Substitutions in a minibinder against an AP2/ERF domain-containing protein

The target is an AP2/ERF domain-containing protein from Enterobacterales.

Target sequence: MEDTVMEKINDLKGNKGKYHKEALRAWHNIHHRVLNCPSYTNVLICEEWYTYSNFYKWFSNNYVAGWDIDKDIKGGNEYSPSNCLFVPKEVNLLFRNVDTRYDKGVVRNGEGFQAQITIDRKNEKLGTYQTIEQAHAAYEVARTERLKKLSLQYPSLSNII

Starting binder: MSYKFDMDEIEENLIPIIRDGFMQEAKAQGLSEEYYEDIFYSDEDINKIADELLELIEEELEQ

Predicted complex (target, then binder):
């Protein structure tokens, strides 16, 4: 038995704010991901954000053009005002918790496991290893080096990345 | 019959279709799950495609 009556409600039809286009798209995308994407199986949306005007209020006060909503840096695994912030896409990528068969940055390659990392929209291959643990360790080295560069590029985020 | 199309509703339905199509092609190309999620689920990329398609749809409906 479960309560499945939580459906999103767009309560601002006709009253479009300055960021309506961006916020509406983000709102729909968040709900679509949580409902449909296997990587988001354990991700929640706070009750308030099932009503568009509540999401819009947070969005309009926090939005940075060109940045993405991140739910992973603060560790709560929830889309909510207390857990989300806007960060550059390249930062968001390094903190996303995805539900994968292997550890983050690891895919199967023949009889082994390939370490990889995405930098500047390019998939960088870091080597193929005998174990998942070895491949993941290689990924973590590359991730740590990438975060150092990003903290210099985005000083306002250095405290949390 | 004539319709007054709600472009917000059209956009809501169109975006998942675009995303799913690119995801299927990325998987066929052997791209990693993280890579295709970042490339084909990026709000910026999907929004650019959606803007172009919505503009074409509006032009067709005006004719």
């Amino acid at each position: 038995m479960e309560d499945t009556v939580m459906e999103k409600i767009n309560d601002l039809k006709g009253n479009k704010g300055k960021y309506h286009k961006e916020a509406l798209r983000a709102w729909h995308n968040i709900h679509h991901r949580v409902l449909n994407c296997p990587s988001y199986t354990n991700v929640l949306i706070c009750e308030e954000w099932y009503t568009y005007s509540n999401f819009y209020k947070w969005f309009s006060n926090n939005y940075v053009a060109g940045w993405d909503i991140d739910k992973d840096i603060k560790g709560g695994n929830e889309y909510s005002p207390s857990n989300c912030l806007f960060v550059p896409k390249e930062v968001n990528l390094l903190f996303r918790n995805v539900d994968t068969r292997y550890d983050k940055g690891v895919v199967r390659n023949g009889e082994g496991f390939q370490a990889q990392i995405t930098i500047d929209r390019k998939n960088e291959k870091l080597g193929t290893y005998q174990t998942i643990e070895q491949a993941h360790a290689a990924y973590e080295v590359a991730r740590t080096e990438r975060l150092k560069k990003l903290s210099l590029q985005y000083p306002s985020l250095s405290n949390i990345i | 019959m004539s319709y007054k199309f709600d472009m917000d509703e059209i956009e809501e339905n169109l975006i998942p279709i675009i995303r799913d199509g690119f995801m299927q092609e990325a998987k066929a190309q052997g791209l990693s799950e993280e890579y295709y999620e970042d490339i084909f689920y990026s709000d910026e990329d999907i929004n650019k495609i959606a803007d172009e398609l919505l503009e074409l749809i509006e032009e067709e409906l005006e004719q």

Everything said here about structures and binding comes from computed predictions, not measurements.

1. Problem: Binder R19, in helix 1, hydrogen-bonds to target N29 near the like-charged R33, while binder loop residue F40 has no stable contact. What does R19Y/F40Y do? Solution: The mutant is predicted to bind more tightly and becomes the current lead. Y19 hydrogen-bonds to target N29 and R33 and rests against H32, while binder Y40 grazes target R121. Relief of charge repulsion may help, but neither substitution is tested alone.

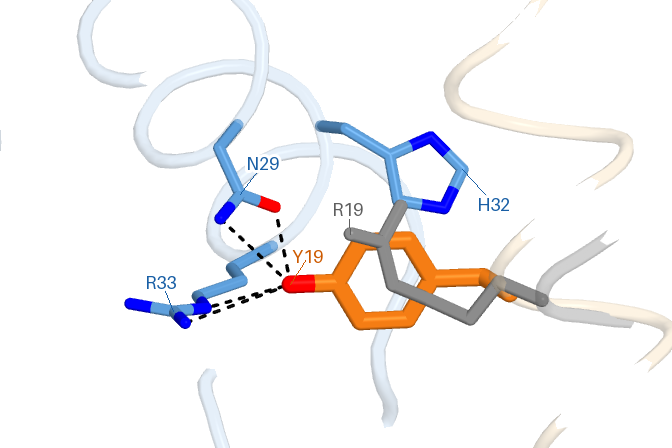
R19Y beside target N29, H32 and R33, with the old side chain gray, the new one orange and target residues blue. These views use one predicted model apiece and draw its polar contacts as dashes; only those that persist from model to model count as bonds in the text.

2. Problem: E33, in the binder's loop, only brushes target P38. How does the shorter acid of E33D fare? Solution: It is predicted to boost binding and is carried forward. D33 has no lasting partner, and binder E37 loses its salt bridge to target R96, so the contacts do not explain the gain.

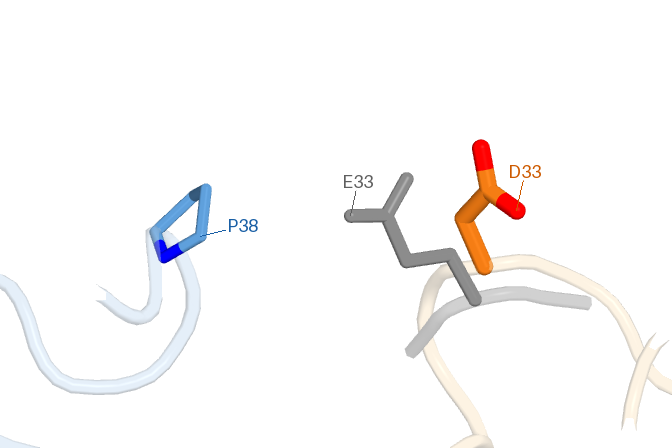
E33D near target P38.

3. Problem: Binder loop residue Y36 makes no consistent contact with the target. What follows from Y36I? Solution: The substitution is predicted to be strongly deleterious, and the current lead stays. The mutant cannot be placed reliably on the target. The tyrosine may help shape the loop.

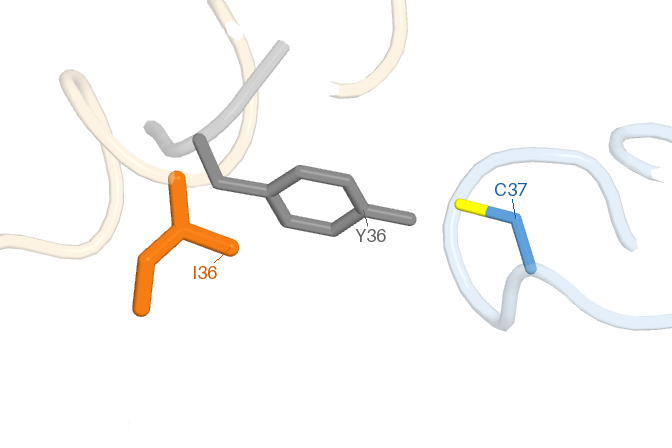
Y36I near target C37.

4. Problem: I15, in binder helix 1, lies against target H32. Does the isomeric swap I15L matter? Solution: The mutant is predicted to bind much more weakly and is dropped. L15 meets target R25 and H28 instead, and although some contacts form elsewhere, binder D8 and Y19 lose their hydrogen bonds to target N10 and N29. Different branching may alter how the helix sits.

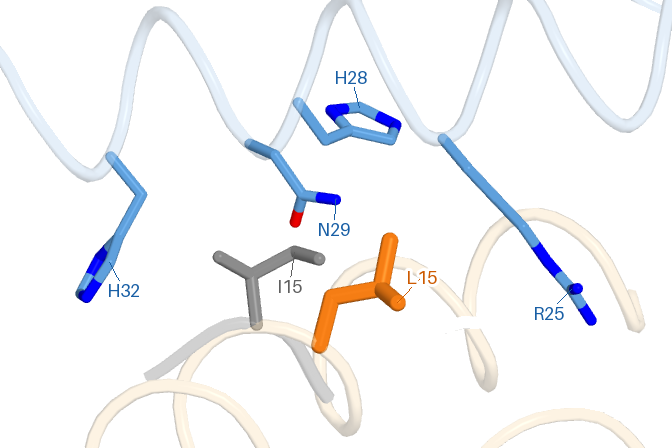
I15L among target R25, H28, N29 and H32.

5. Problem: Y41, in the binder's loop, lightly touches target K89 and R121. What does an acid do here, in Y41D? Solution: It is predicted to diminish binding greatly and is not kept. No dependable binding mode emerges, which suggests that nearby positive charges are not enough to make a site suit an acid.

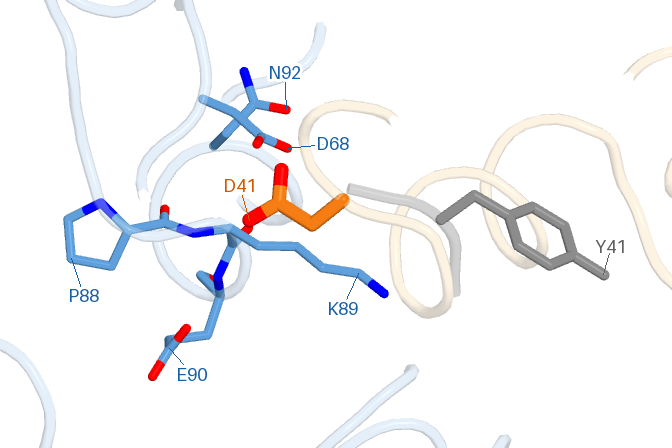
Y41D laid onto the earlier pose, with target D68, P88, K89, E90 and N92.

6. Problem: D45, in binder helix 2, forms a salt bridge with target R121. What is the effect of D45N? Solution: Much weaker binding is predicted, so D45 stays. The mutant's placement is uncertain. Since asparagine is similar in size but neutral, the charge probably matters.

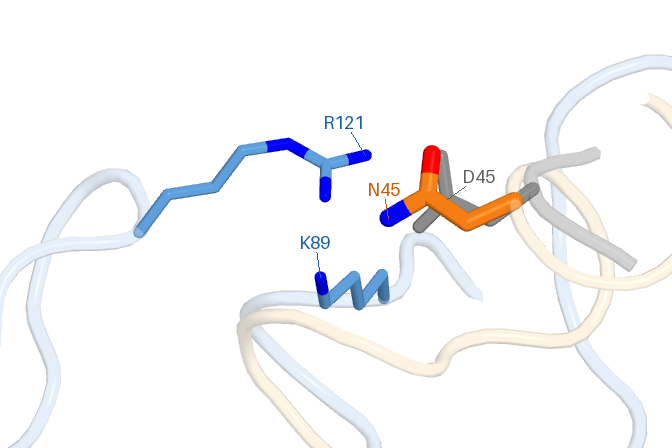
D45N laid onto the earlier pose, with target K89 and R121.

7. Problem: Binder Y41 skims target K89 and R121. What does a base do here, in Y41K? Solution: This is predicted to be strongly deleterious and is set aside. K41 hydrogen-bonds to target S39 and, through its own backbone, to R33, and lies against target Y40 and R96. Binder D6 loses its salt bridge to target K13, and binder Y19 leaves target N29. With both charges disfavored, the uncharged ring may be what counts.

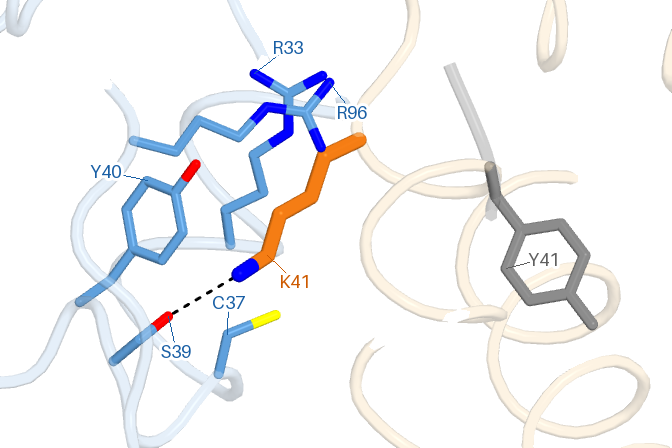
Y41K with target R33, C37, S39, Y40 and R96, the old binder laid onto the new pose.

8. Problem: I46, in binder helix 2, just reaches target N29. How does I46G fare? Solution: The mutant is predicted to bind far more weakly and is discarded. Its position on the target is unresolved. Glycine removes a hydrophobic side chain and tends to loosen helices, so the binder's fold may suffer.

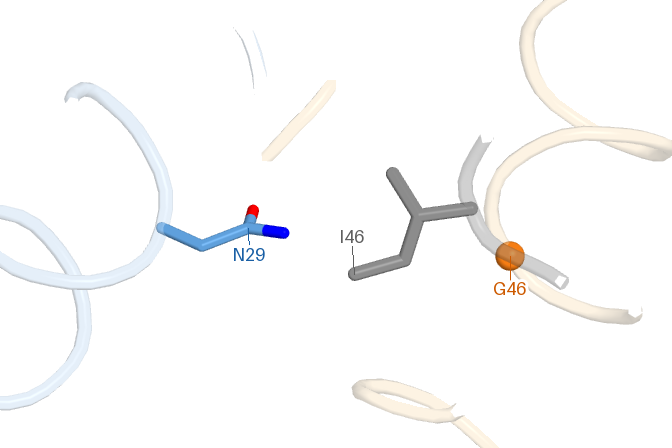
I46G near target N29.

9. Problem: E11, in binder helix 1, rests against target L24 and R25 and forms a salt bridge with the latter. What does E11S do? Solution: It is predicted to diminish binding sharply, leaving the current lead unchanged. No reliable complex is obtained. Short, neutral serine probably replaces neither the packing nor the charge pairing.

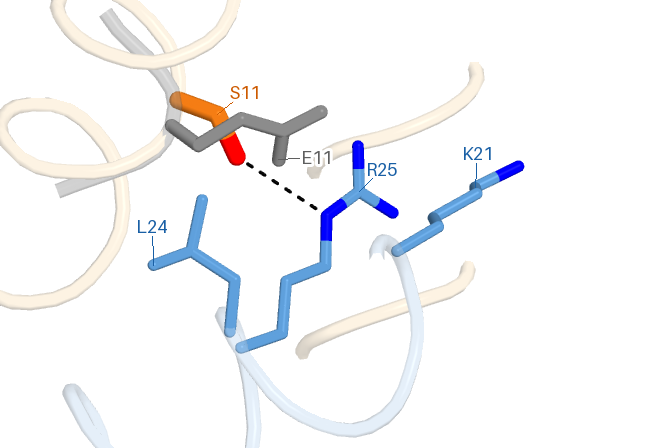
E11S beside target K21, L24 and R25.

10. Problem: In the current lead, loop residue Y40 hydrogen-bonds through its backbone to target K89. What comes of Y40Q? Solution: The substitution is predicted to be highly deleterious and is rejected. The model cannot settle on a pose. Glutamine could make the same backbone bond, so an aromatic ring may be supporting the loop.

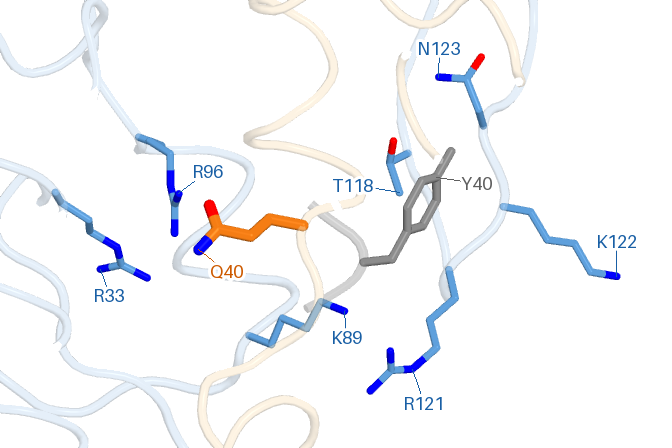
Y40Q laid onto the earlier pose, with target residues including R33, K89, R96 and R121.

11. Problem: P16, in binder helix 1, sits against target H32. What is the effect of P16S? Solution: The mutant is predicted to bind more tightly and becomes the current lead. S16 keeps that contact and hydrogen-bonds to target H28 and H32, while the backbone of binder E12 also bonds to target H28. A small hydroxyl group plausibly suits these histidines, and removing proline may relax the helix.

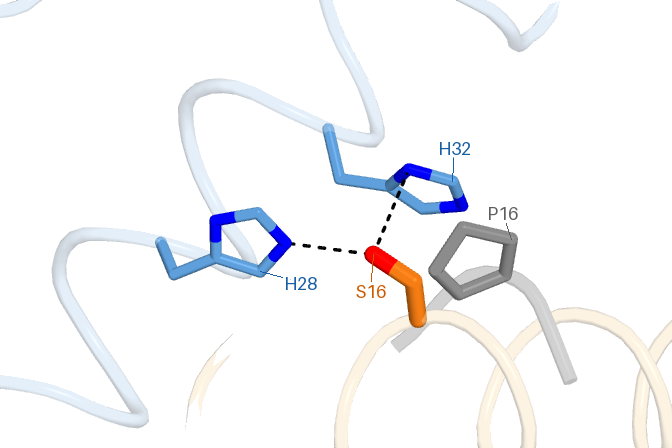
P16S beside target H28 and H32.

12. Problem: With S16 in place, binder Y41 still only grazes target K89 and R121. How does Y41D fare in this setting? Solution: It is predicted to diminish binding greatly, so tyrosine stays. D41 forms a salt bridge with target K89, but binder S42 loses its contact there, and binder D43 its backbone hydrogen bond to target D68. The new pairing may come at its neighbors' expense.

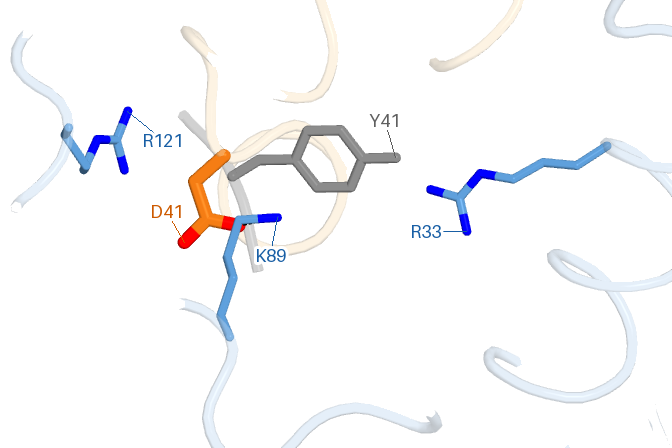
Y41D near target R33, K89 and R121.

13. Problem: M23, in binder helix 1, has no persistent partner on the target. What does M23I do? Solution: It is predicted to be beneficial and joins the current lead. I23 also lacks a stable contact, but binder E12 and N47 gain hydrogen bonds to target H28 and R25, respectively. The effect is presumably indirect, perhaps through packing within the binder.

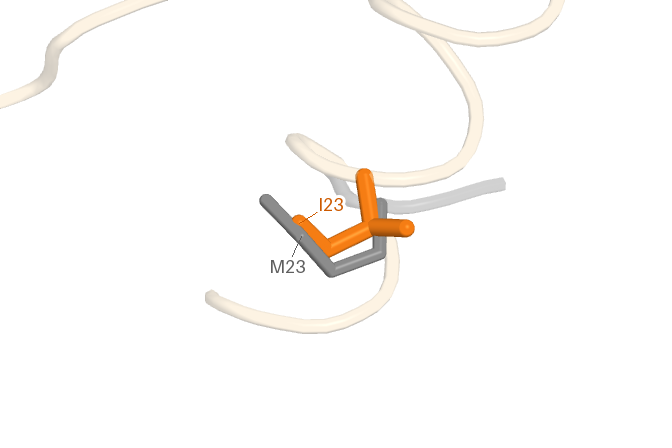
M23I, with no target residue close enough to draw.

14. Problem: Binder Y41 now leans on target R121. What does Y41D do alongside I23? Solution: The mutant is predicted to bind much more weakly and is dropped. D41 forms a salt bridge with target R96, the binder shifts, and its E11, S16 and Y35 lose contacts with target L24, H32 and G105, respectively. The tyrosine may keep the wider interface aligned.

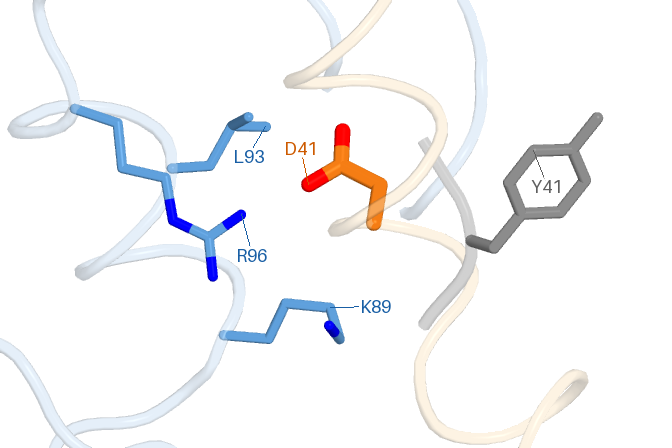
Y41D with target K89, L93 and R96, the old binder laid onto the new pose.

15. Problem: Binder loop residue E34 touches target T100 and hydrogen-bonds to the backbone of R101. What follows from the charge reversal E34R? Solution: It is predicted to diminish binding, and E34 is retained. R34 instead meets target S39 and the N97 backbone, close to the positive K71. Repulsion and the loss of the original hydrogen bond may both contribute.

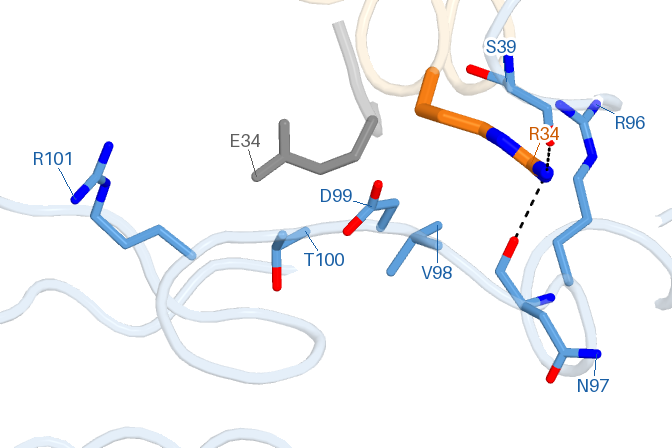
E34R with target S39 and R96 through R101.

16. Problem: In the binder's loop, Y36 has no regular contact, while Y41 rests on target R121. How does Y36I/Y41D fare? Solution: The pair is predicted to be strongly deleterious and is not adopted. I36 finds no steady partner, whereas D41 gains several, including salt bridges to target R33 and R96. The binder shifts, however, and helix 1 loses contacts with target L24, H28 and N29, which may outweigh the local gains.

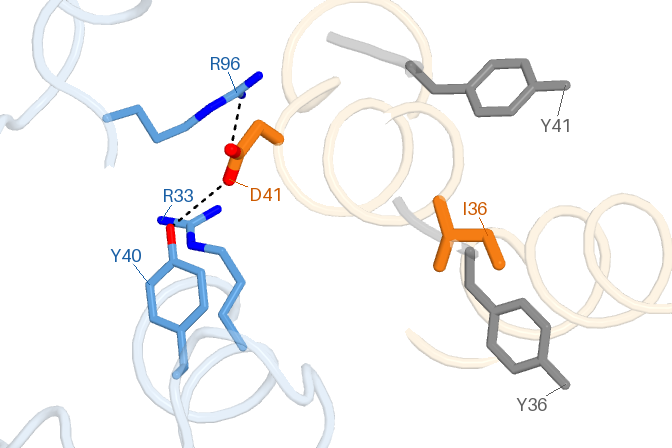
Y36I/Y41D with target R33, Y40 and R96, the old binder laid onto the new pose.

17. Problem: Binder loop residue S42 contacts target K89, and D43, in binder helix 2, makes a backbone hydrogen bond to target D68 despite their like charges. What does S42N/D43K do? Solution: The mutant is predicted to bind far more weakly, so the current lead stands. N42 has no stable contact, K43 forms a salt bridge with target D68 but nears the positive K89, and the pose shifts. One repulsion may have replaced another, though the two substitutions' effects cannot be separated.

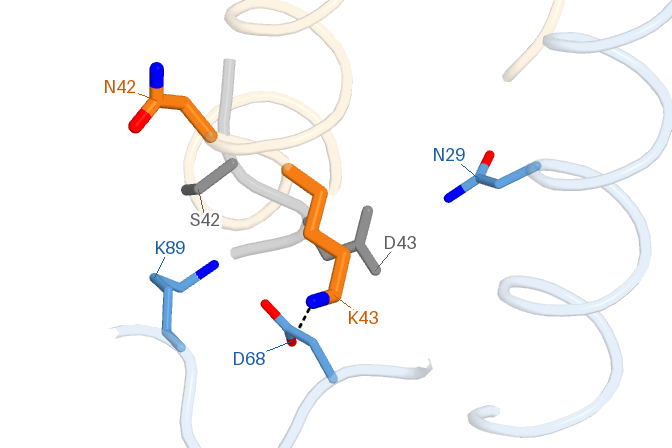
S42N/D43K with target N29, D68 and K89, the old binder laid onto the new pose.

The best design overall carries P16S/R19Y/M23I/E33D/F40Y. It is predicted to bind much more tightly than the starting binder, with a confidently modelled interface.

Final binder: MSYKFDMDEIEENLISIIYDGFIQEAKAQGLSDEYYEDIYYSDEDINKIADELLELIEEELEQ

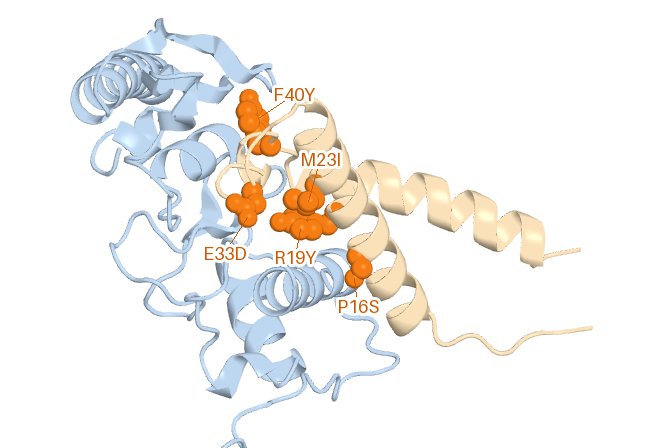
The final complex, with the target pale blue, the binder pale orange and side chains that differ from the start as orange spheres.

The predictions favor an acidic binder against this target's many basic residues. Binder D6 and E9 pair with target K13, E12 with target K8, E11 with target R25, D38 with target R96, D45 with target R121, and D51 with target K21 and R25. Of these, only E11 and D45 are probed, and neutral replacements are strongly disfavored at both.

Along target H28, N29, H32 and R33, the predictions favor uncharged binder side chains: isoleucine at 15, a hydrogen-bonding serine at 16 and tyrosine at 19, the last tested only together with F40Y. In the binder's loop, they favor glutamate at 34 and tyrosines at 36, 40 and 41. Binder I23, D33 and I46 are also preferred despite little direct contact.

The changes to avoid, by these predictions, are either charge at binder position 41, arginine at 34, leucine at 15, glycine at 46, loss of the aromatic rings at 36 and 40, and the S42N/D43K pair. A new salt bridge appears to be a poor trade when it displaces established contacts.